# Mutational analysis of a minibinder against a Sphingobium JAB domain

The target is a JAB domain-containing protein from Sphingobium, and the sequence used may represent one domain of it. Its binding site included a largely nonpolar helical surface around Leu65, Ile68 and Phe72, bordered by Arg105 and Arg109. It extended past Asp78 and Asp80 to a region containing Trp32, Asp34 and Trp157.

Target sequence: MTLWLSATANLRILELGTAFHPLETGGVMLGWHDGEDRIVARVIGPGPRAMHGRHAFIPDHAWQLEQIGKAFSASAGDLDYLGDWHTHPDTPAVMSNEDHMTLRRIAKRVPRAAMLITSLSEERFESRAWTYNKPGLLARARSVETDVRIFEPPEEWGLEKIGGPNLQ

Starting binder sequence: RVYSESDYDEAIKEYRKIYEKNGAMSFFEFLEAVFRLLRSAKEKFGSSSSSRSSFSKAARRRARRR

Modelled complex:
Amino acid sequence: MTLWLSATANLRILELGTAFHPLETGGVMLGWHDGEDRIVARVIGPGPRAMHGRHAFIPDHAWQLEQIGKAFSASAGDLDYLGDWHTHPDTPAVMSNEDHMTLRRIAKRVPRAAMLITSLSEERFESRAWTYNKPGLLARARSVETDVRIFEPPEEWGLEKIGGPNLQ
Amino acid sequence: RVYSESDYDEAIKEYRKIYEKNGAMSFFEFLEAVFRLLRSAKEKFGSSSSSRSSFSKAARRRARRR
Repeated sequence: MTLWLSATANLRILELGTAFHPLETGGVMLGWHDGEDRIVARVIGPGPRAMHGRHAFIPDHAWQLEQIGKAFSASAGDLDYLGDWHTHPDTPAVMSNEDHMTLRRIAKRVPRAAMLITSLSEERFESRAWTYNKPGLLARARSVETDVRIFEPPEEWGLEKIGGPNLQ
Repeated sequence: RVYSESDYDEAIKEYRKIYEKNGAMSFFEFLEAVFRLLRSAKEKFGSSSSSRSSFSKAARRRARRR
């Protein structure tokens, strides 16, 4: 099971993470499921009224909701909400207890929701992801690490049409 | 002064009070609204999954070429 991160989405994450460094930023992931895989086509950022701290941030949920609605409409319903992303400036890409609780809350509405964390340092980036599921038949449901792979999206996807400049 | 982890915790609590005082949407309300938007989009545009399936298959084929 793999989280496929489009180069478009990855670039946006890095731009936002760099702009807010050394503070955390984040947002939401939009895309779809393909079997047990997740395809992250685009991301939405924190919003203009978000508050950023060293170890947390509070997103502008109303702005994010507006952008999600635009993306759903622009994609003719092809995009789904997949979960959240955020950055760890100069800190390893490891989920905190609060991150685990957040992923669990999302998973109550979005089956197999994902969390993507991108660690940012001076010249290095590392992205790791988790899903909320059972890692095996005898295991309890919990956050389970999932492979992250970056790919170039096909032109046929029209991502530039879906994610115009208003999806900041 | 360098902020400690507990100093950041206090700052987040203060930001949350300000955010809630201004009537900001809670995380739970946000998730409910997203779910309603998704349902509405599916009803309006129908359940034609062929385009979504085509995108996913194309992406997987390109990634699995190696």

The 66-residue binder had three helices. Helix 1 lay near target Met51 and Ile58, helix 2 covered the nonpolar surface, and helix 3 reached target Trp32. All structures and changes in binding described here were predicted, and none was measured. Each mutant was made from, and compared with, the baseline: the best design up to that point. Mutations always refer to the binder.

## 1. R16V and L37K

In this binder, R16V with L37K was predicted to reduce binding. Binder Arg16, in helix 1, had only grazed target Ile58, whereas Leu37, in helix 2, had packed against target Leu65 and Phe72. The mutant could not be placed reliably on the target. Burying a charged lysine against nonpolar residues was a plausible cause, although the mutations were not separated. The starting design remained the baseline.

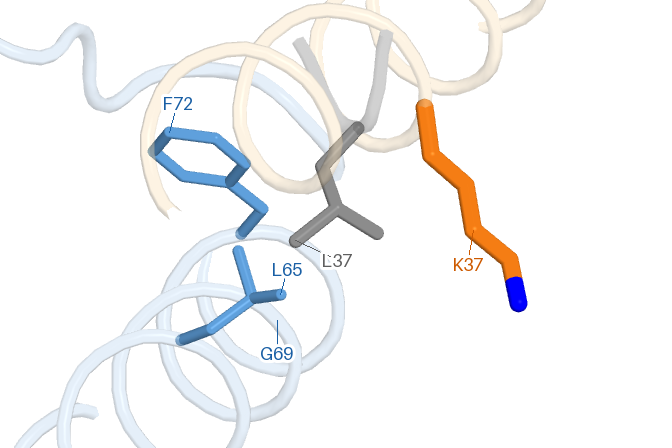
L37K overlaid on the earlier pose near target Leu65, Gly69 and Phe72, with the old side chain gray, the new one orange and target residues blue. These views use one predicted model apiece and draw its polar contacts as dashes; the description keeps to bonds found in a majority of the models.

## 2. R16W and R52H

As a result of R16W and R52H, predicted affinity decreased. Binder Arg52, in helix 3, had rested against target Trp32 and Asp78 and hydrogen-bonded to the Asp78 backbone. Histidine is shorter and mostly neutral, so it may have been unable to do the same, while Trp16 added bulk at the interface margin. No dependable pose emerged, and the pair was dropped.

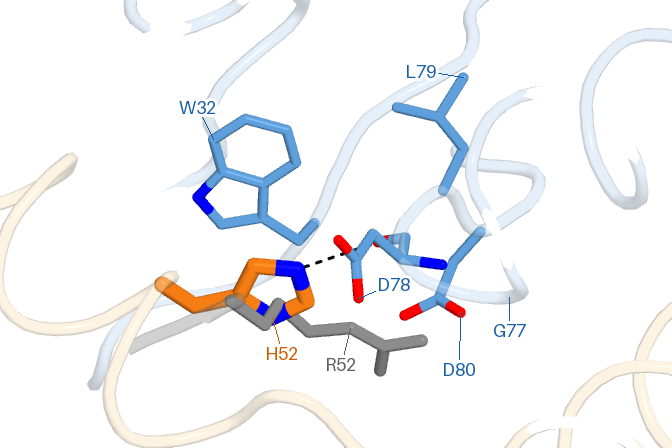
R52H near target Trp32, Asp78 and Asp80.

## 3. F30L and R52Q

Binding was evaluated for F30L with R52Q, which was predicted to hurt it. Binder Phe30, in helix 2, had filled a pocket lined by target Val28, His61, Gln64, Leu65 and Ile68. Leucine offers less surface to such a pocket, and glutamine removed the positive charge beside target Asp78. Either loss could explain the uncertain pose, and neither mutation was kept.

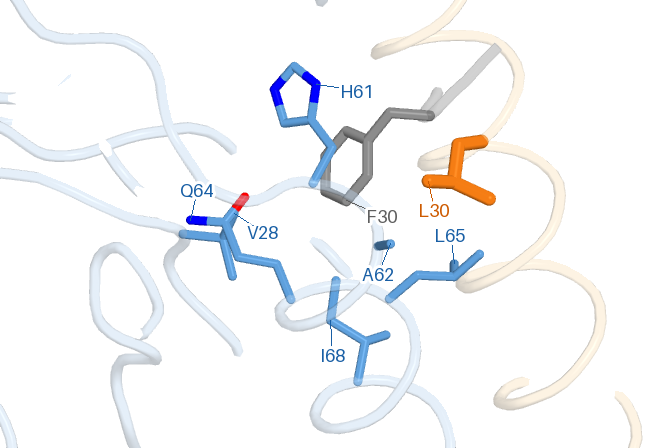
F30L overlaid on the earlier pose among target Val28, His61, Leu65 and Ile68.

## 4. R16M and F55P

In this binder, R16M with F55P reduced predicted binding. Binder Phe55 had lain against target Glu156 and Trp157. Proline lacks a backbone amide hydrogen and probably disturbed helix 3. The complex was too uncertain to show what Met16 did near target Ile58, and the baseline stood.

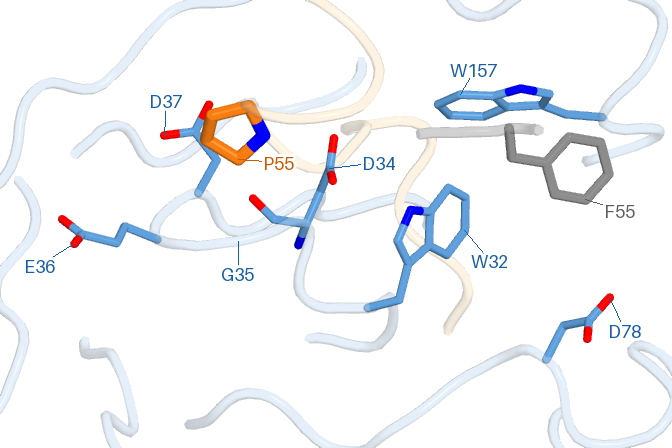
F55P overlaid on the earlier pose near target Trp32, Asp78 and Trp157.

## 5. F30W and F35A

As a result of F30W and F35A, computed affinity decreased. Tryptophan may have crowded the pocket that held binder Phe30, and alanine removed the helix 2 ring that had leaned on target Arg109. Without a trustworthy pose, these effects could not be told apart. Both mutations were discarded.

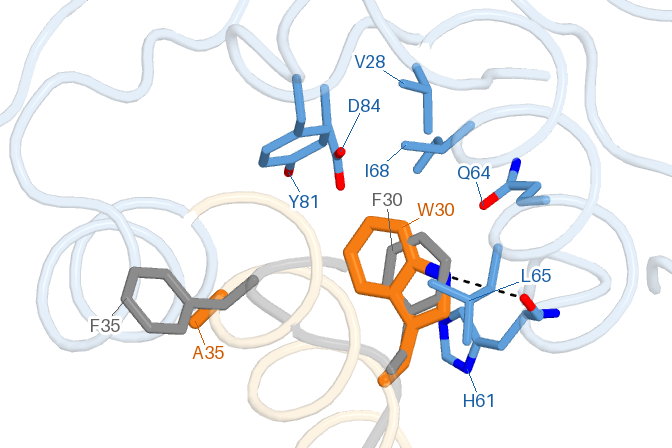
F30W and F35A, shown with target residues including His61, Leu65, Ile68 and Tyr81.

## 6. F30L and S56F

Binding was evaluated for F30L with S56F, a pair predicted to weaken it. Binder Ser56, in helix 3, had hydrogen-bonded to target Trp32 and sat against target Asp34. Phenylalanine cannot make that bond and needs much more room. Since the ring at position 30 was also lost, the poorly defined complex had two possible causes. The baseline was unchanged.

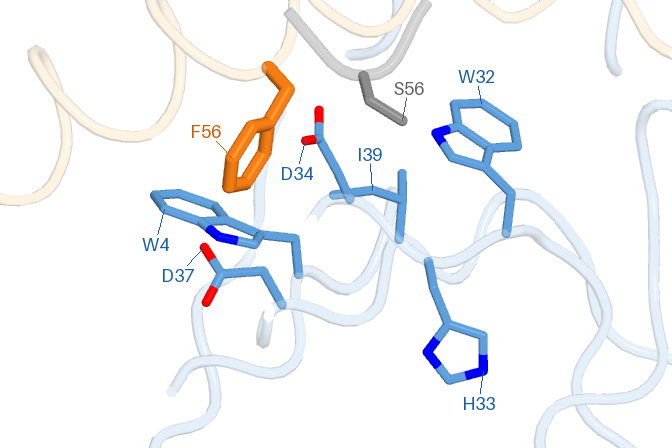
S56F near target Trp32, Asp34 and Ile39.

## 7. E32Q and S48D

In this binder, E32Q with S48D was expected to reduce binding. Binder Glu32, in helix 2, had formed a salt bridge with target Arg109, which neutral glutamine cannot reproduce. Binder Ser48, in a loop, had just brushed target Asp78, so aspartate there risked repulsion. Both changes appeared electrostatically unfavorable, but no reliable pose was available to check this. Neither was retained.

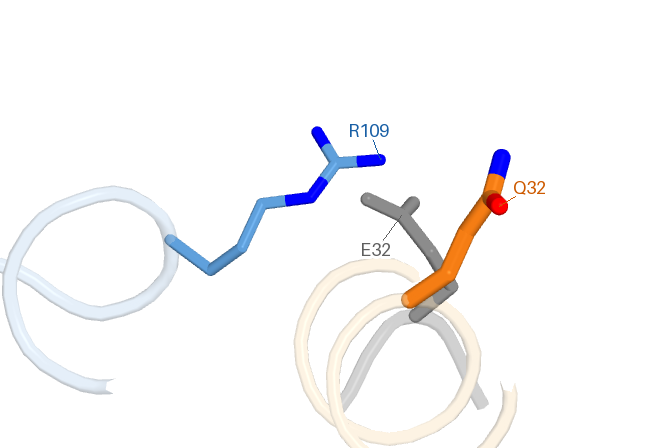
E32Q beside target Arg109.

## 8. F45V and F55H

As a result of F45V and F55H, modelled affinity fell. Binder Phe45, in helix 2, had covered target Ala76. Valine has less reach and is less suited to a helix, while histidine put a smaller, more polar ring beside target Trp157. The binding mode became uncertain, leaving the responsible change unidentified, and the pair was set aside.

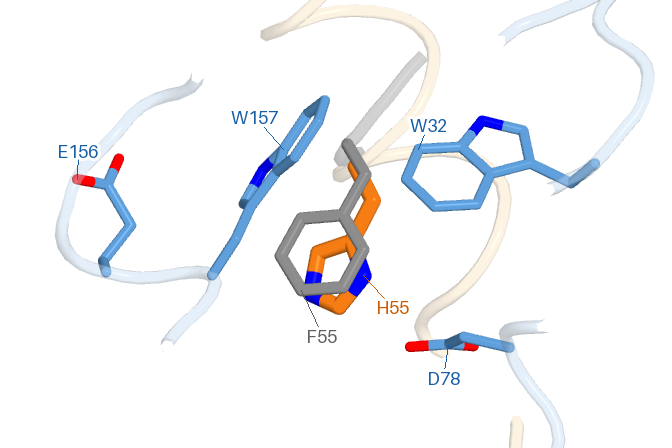
F55H near target Trp32, Glu156 and Trp157.

## 9. R52E and F55Y

Binding was evaluated for R52E with F55Y, which hurt it in the prediction. The charge reversal at binder position 52 placed an acid beside target Asp78, where repulsion was likely. Tyrosine added only a hydroxyl to the ring facing target Trp157, but its own effect was unknown. No convincing complex was obtained, and the baseline held.

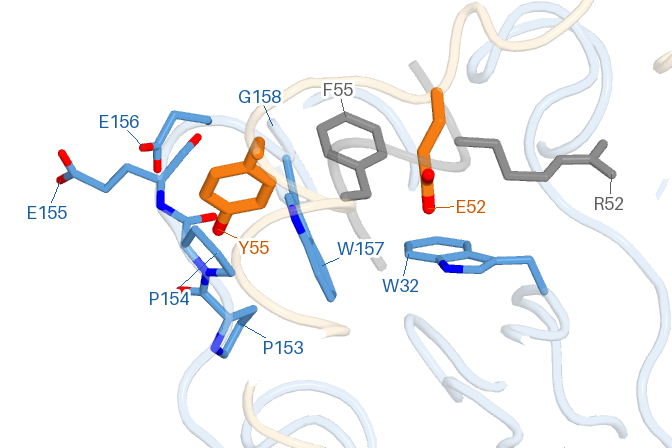
F55Y and R52E overlaid on the earlier pose, with target residues including Trp32, Glu156 and Trp157.

## 10. S51K

In this binder, S51K did not appreciably alter predicted binding. Binder Ser51, in helix 3, had made no consistent contact. Lysine reached target Asp78 but packed against it without forming a salt bridge. Binder Tyr8 also gained contacts with target His52 and Gly53, including a hydrogen bond to the His52 backbone. These additions brought no clear advantage, and S51K was not kept.

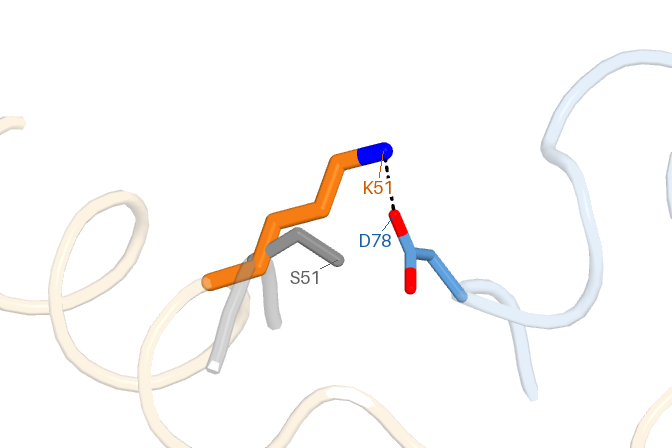
S51K beside target Asp78.

## 11. F28D

As a result of F28D, predicted affinity increased. Binder Phe28, in helix 2, had no stable contact with the target, whereas aspartate formed a salt bridge with target Arg105. The gain probably came from exchanging an unused nonpolar ring for a charge complementary to this basic edge. Elsewhere, binder Asp9 met target His55 and binder Ala41 met target Phe72. This mutant became the baseline.

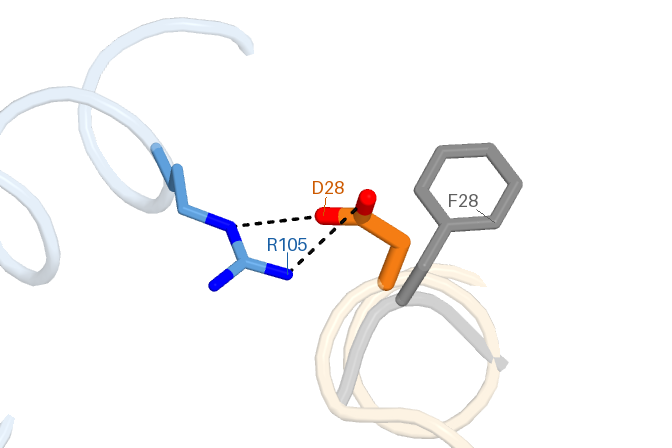
F28D beside target Arg105.

## 12. E5S and S49Y

Binding was evaluated for E5S with S49Y, which was predicted neither to help nor to hurt. Serine lost the salt bridge that binder Glu5, in helix 1, had made with target Arg54. Tyr49, in helix 3, only skimmed target Asp78, as serine had, and binder Arg52 gained a hydrogen bond to the Asp78 backbone. The Glu5 bridge thus appeared dispensable, unless the other changes compensated. The pair was not adopted.

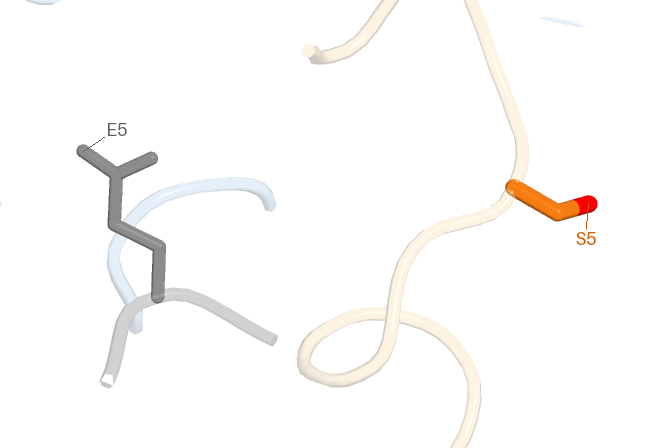
E5S, with the earlier binder overlaid on the new pose and no target residue close enough to be drawn.

## 13. L31R

In this binder, L31R was predicted to reduce binding. Binder Leu31, in helix 2, had packed against target Tyr81 and Ile106, and the mutant had no reliable pose. Arginine probably suffered both from burial in a nonpolar site and from the nearby positive charges of target Arg105 and Arg109. Leucine was retained.

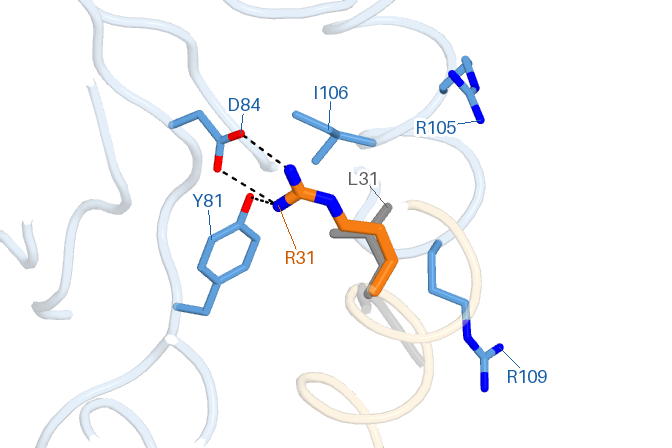
L31R among target Tyr81, Arg105, Ile106 and Arg109.

## 14. L38R and S54R

As a result of L38R and S54R, computed affinity increased. Binder Leu38, in helix 2, had packed against target Phe72. Arginine preserved that contact and added a salt bridge to target Asp80, suiting a position where nonpolar surface meets an acid. In helix 3, binder Ser54 had lacked steady contacts, and its replacement only grazed target Trp157.

Binder Tyr19 also gained contact with target Ile58, and binder Phe45 with target Ser73 and Gly77. Binder Phe30, Val34 and Lys42 lost contacts with target Val28, Ile68 and Gly77, respectively. The new salt bridge was a plausible source of the gain, but it was not tested alone. Both mutations entered the baseline.

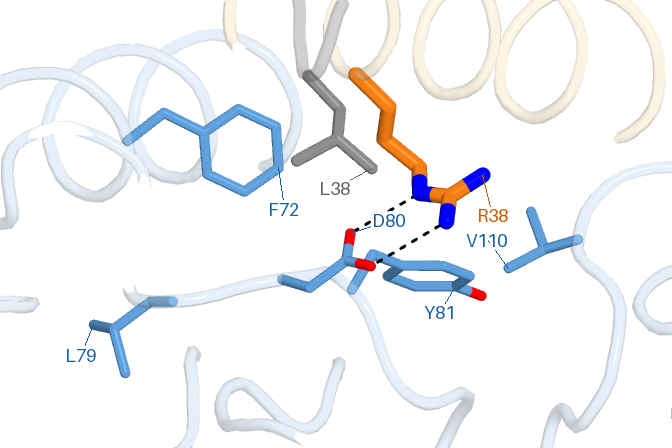
L38R near target Phe72, Asp80 and Val110.

## 15. E5Q and L37K

Binding was evaluated for E5Q with L37K, which was predicted to hurt it severely. Binder Glu5 had no steady contact in this baseline, while Leu37 still lay against target Leu65 and Phe72. As in mutant 1, a design carrying Lys37 could not be positioned with confidence, which pointed to buried charge as the likely problem. The pair was rejected.

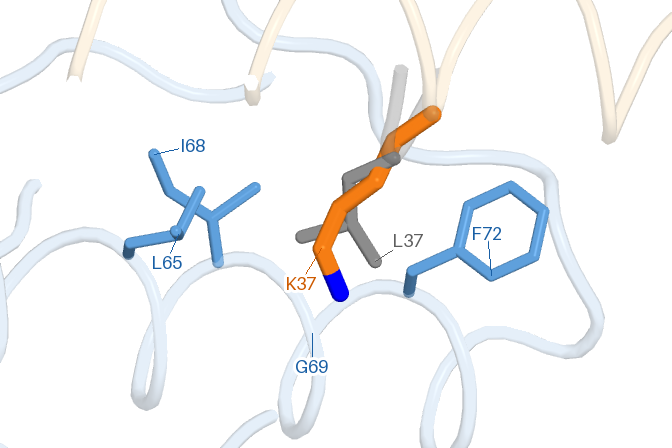
L37K near target Leu65, Ile68 and Phe72.

## 16. I12V

In this binder, I12V left predicted binding about the same. Binder Ile12, in helix 1, had made slight contact with target Ala56, and valine packed against target Ile58. Either branched nonpolar side chain seemed adequate here, so Ile12 stayed.

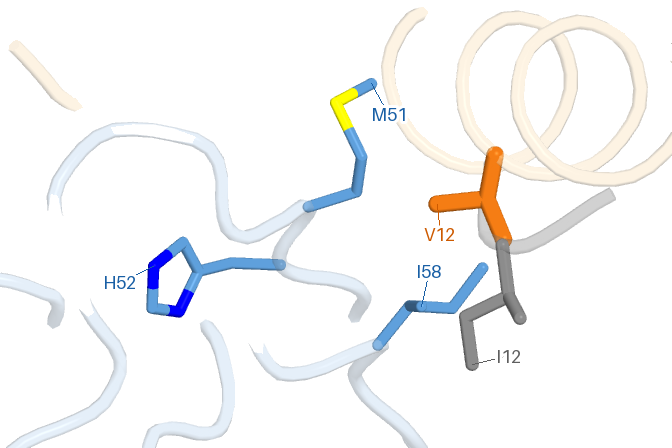
I12V near target Met51, His52 and Ile58, with the earlier binder overlaid on the new pose.

## 17. I18M and A41V

Following I18M and A41V, modelled affinity held. Neither residue at binder position 18, in helix 1, engaged the target consistently. Val41, in helix 2, contacted target Phe72 as alanine had, while binder Phe45 lost contact with target Ser73 and Gly77. The extra bulk apparently offered no net benefit, and the baseline was kept.

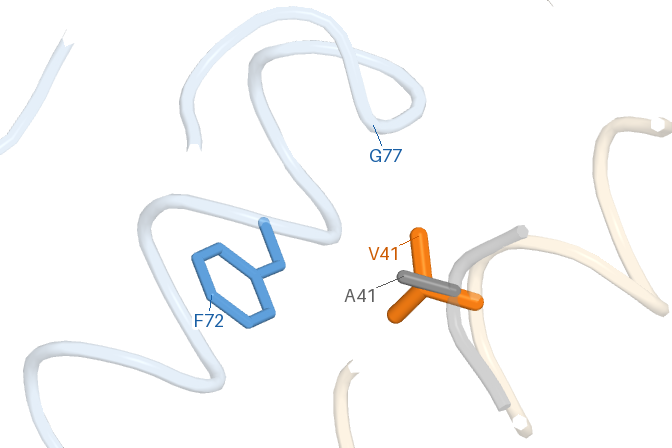
A41V near target Phe72 and Gly77.

## 18. R16L and F55K

Binding was evaluated for R16L with F55K, which was predicted to help it greatly. Leu16 gave up the salt bridge that binder Arg16 made with target Glu98 in this baseline, and instead packed against target Ile58. Lys55 kept the contact that phenylalanine had with target Trp157, added one with target Trp32 and formed a salt bridge with target Asp78. Binder Arg52 also gained a salt bridge to that aspartate, and binder Ser56 reached target Ile39.

Lysine may have suited this site because its hydrocarbon stem could lie along the tryptophans while its amine met the acid. Proline, histidine and tyrosine offered no comparable charge. Credit could not be divided between the two mutations, and both were carried forward.

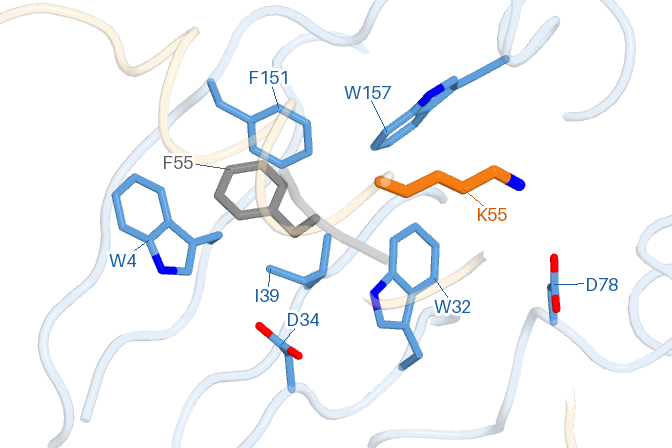
F55K near target Trp32, Asp78 and Trp157.

## 19. E5Q and F27Y

In this binder, E5Q with F27Y did not noticeably alter predicted binding. Gln5 lost the salt bridge to target Arg54 that binder Glu5 made in this baseline. Tyr27, in helix 2, kept the packing of phenylalanine against target His61, Thr102, Arg105 and Ile106 and added a hydrogen bond to target Asp84. Binder Ile12 also gained contact with target Ala56. The changes may have offset each other or each mattered little, and neither mutation was kept. Tolerance of E5Q here further implicated L37K in mutant 15.

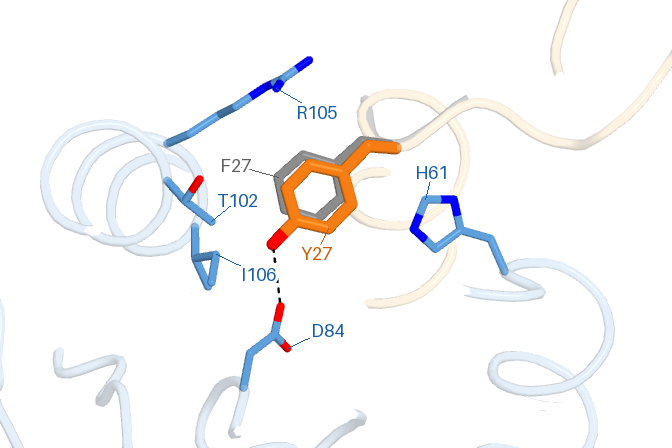
F27Y among target His61, Asp84, Thr102, Arg105 and Ile106.

## Final design and interface preferences

Mutant 18 was the best design overall, carrying R16L, F28D, L38R, S54R and F55K. It was predicted to bind far better than the starting design, and its interface was modelled with confidence.

Final binder sequence: RVYSESDYDEAIKEYLKIYEKNGAMSFDEFLEAVFRLRRSAKEKFGSSSSSRSRKSKAARRRARRR

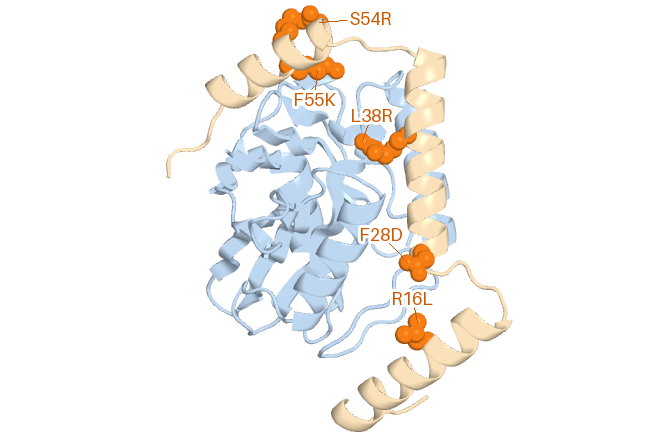
The final complex, with the target pale blue, the binder pale orange and side chains that differ from the start as orange spheres.

The predictions favored a nonpolar center on binder helix 2. Phe30 and Leu37 covered the target surface spanning Leu65, Ile68 and Phe72, while Leu31 and an aromatic residue at position 27 met target Ile106. On helix 1, nonpolar residues at positions 12 and 16, together with Tyr19, covered target Ile58.

Around this center, the predictions favored complementary charges: binder Asp28 and Glu32 opposite target Arg105 and Arg109, binder Arg38 opposite target Asp80, and binder Arg52 and Lys55 opposite target Asp78. Long basic side chains suited places where an acid adjoined aromatic surface. Small, polar Ser56 hydrogen-bonded to target Trp32.

The clearest changes to avoid were positive charges at binder positions 31 and 37. Replacing Phe30 or Arg52, adding an acid near target Asp78, and placing proline at position 55 or bulk at 56 also accompanied weaker predicted binding, though only in double mutants. Added contacts at positions 27 and 51 brought no clear gain in the mutants examined.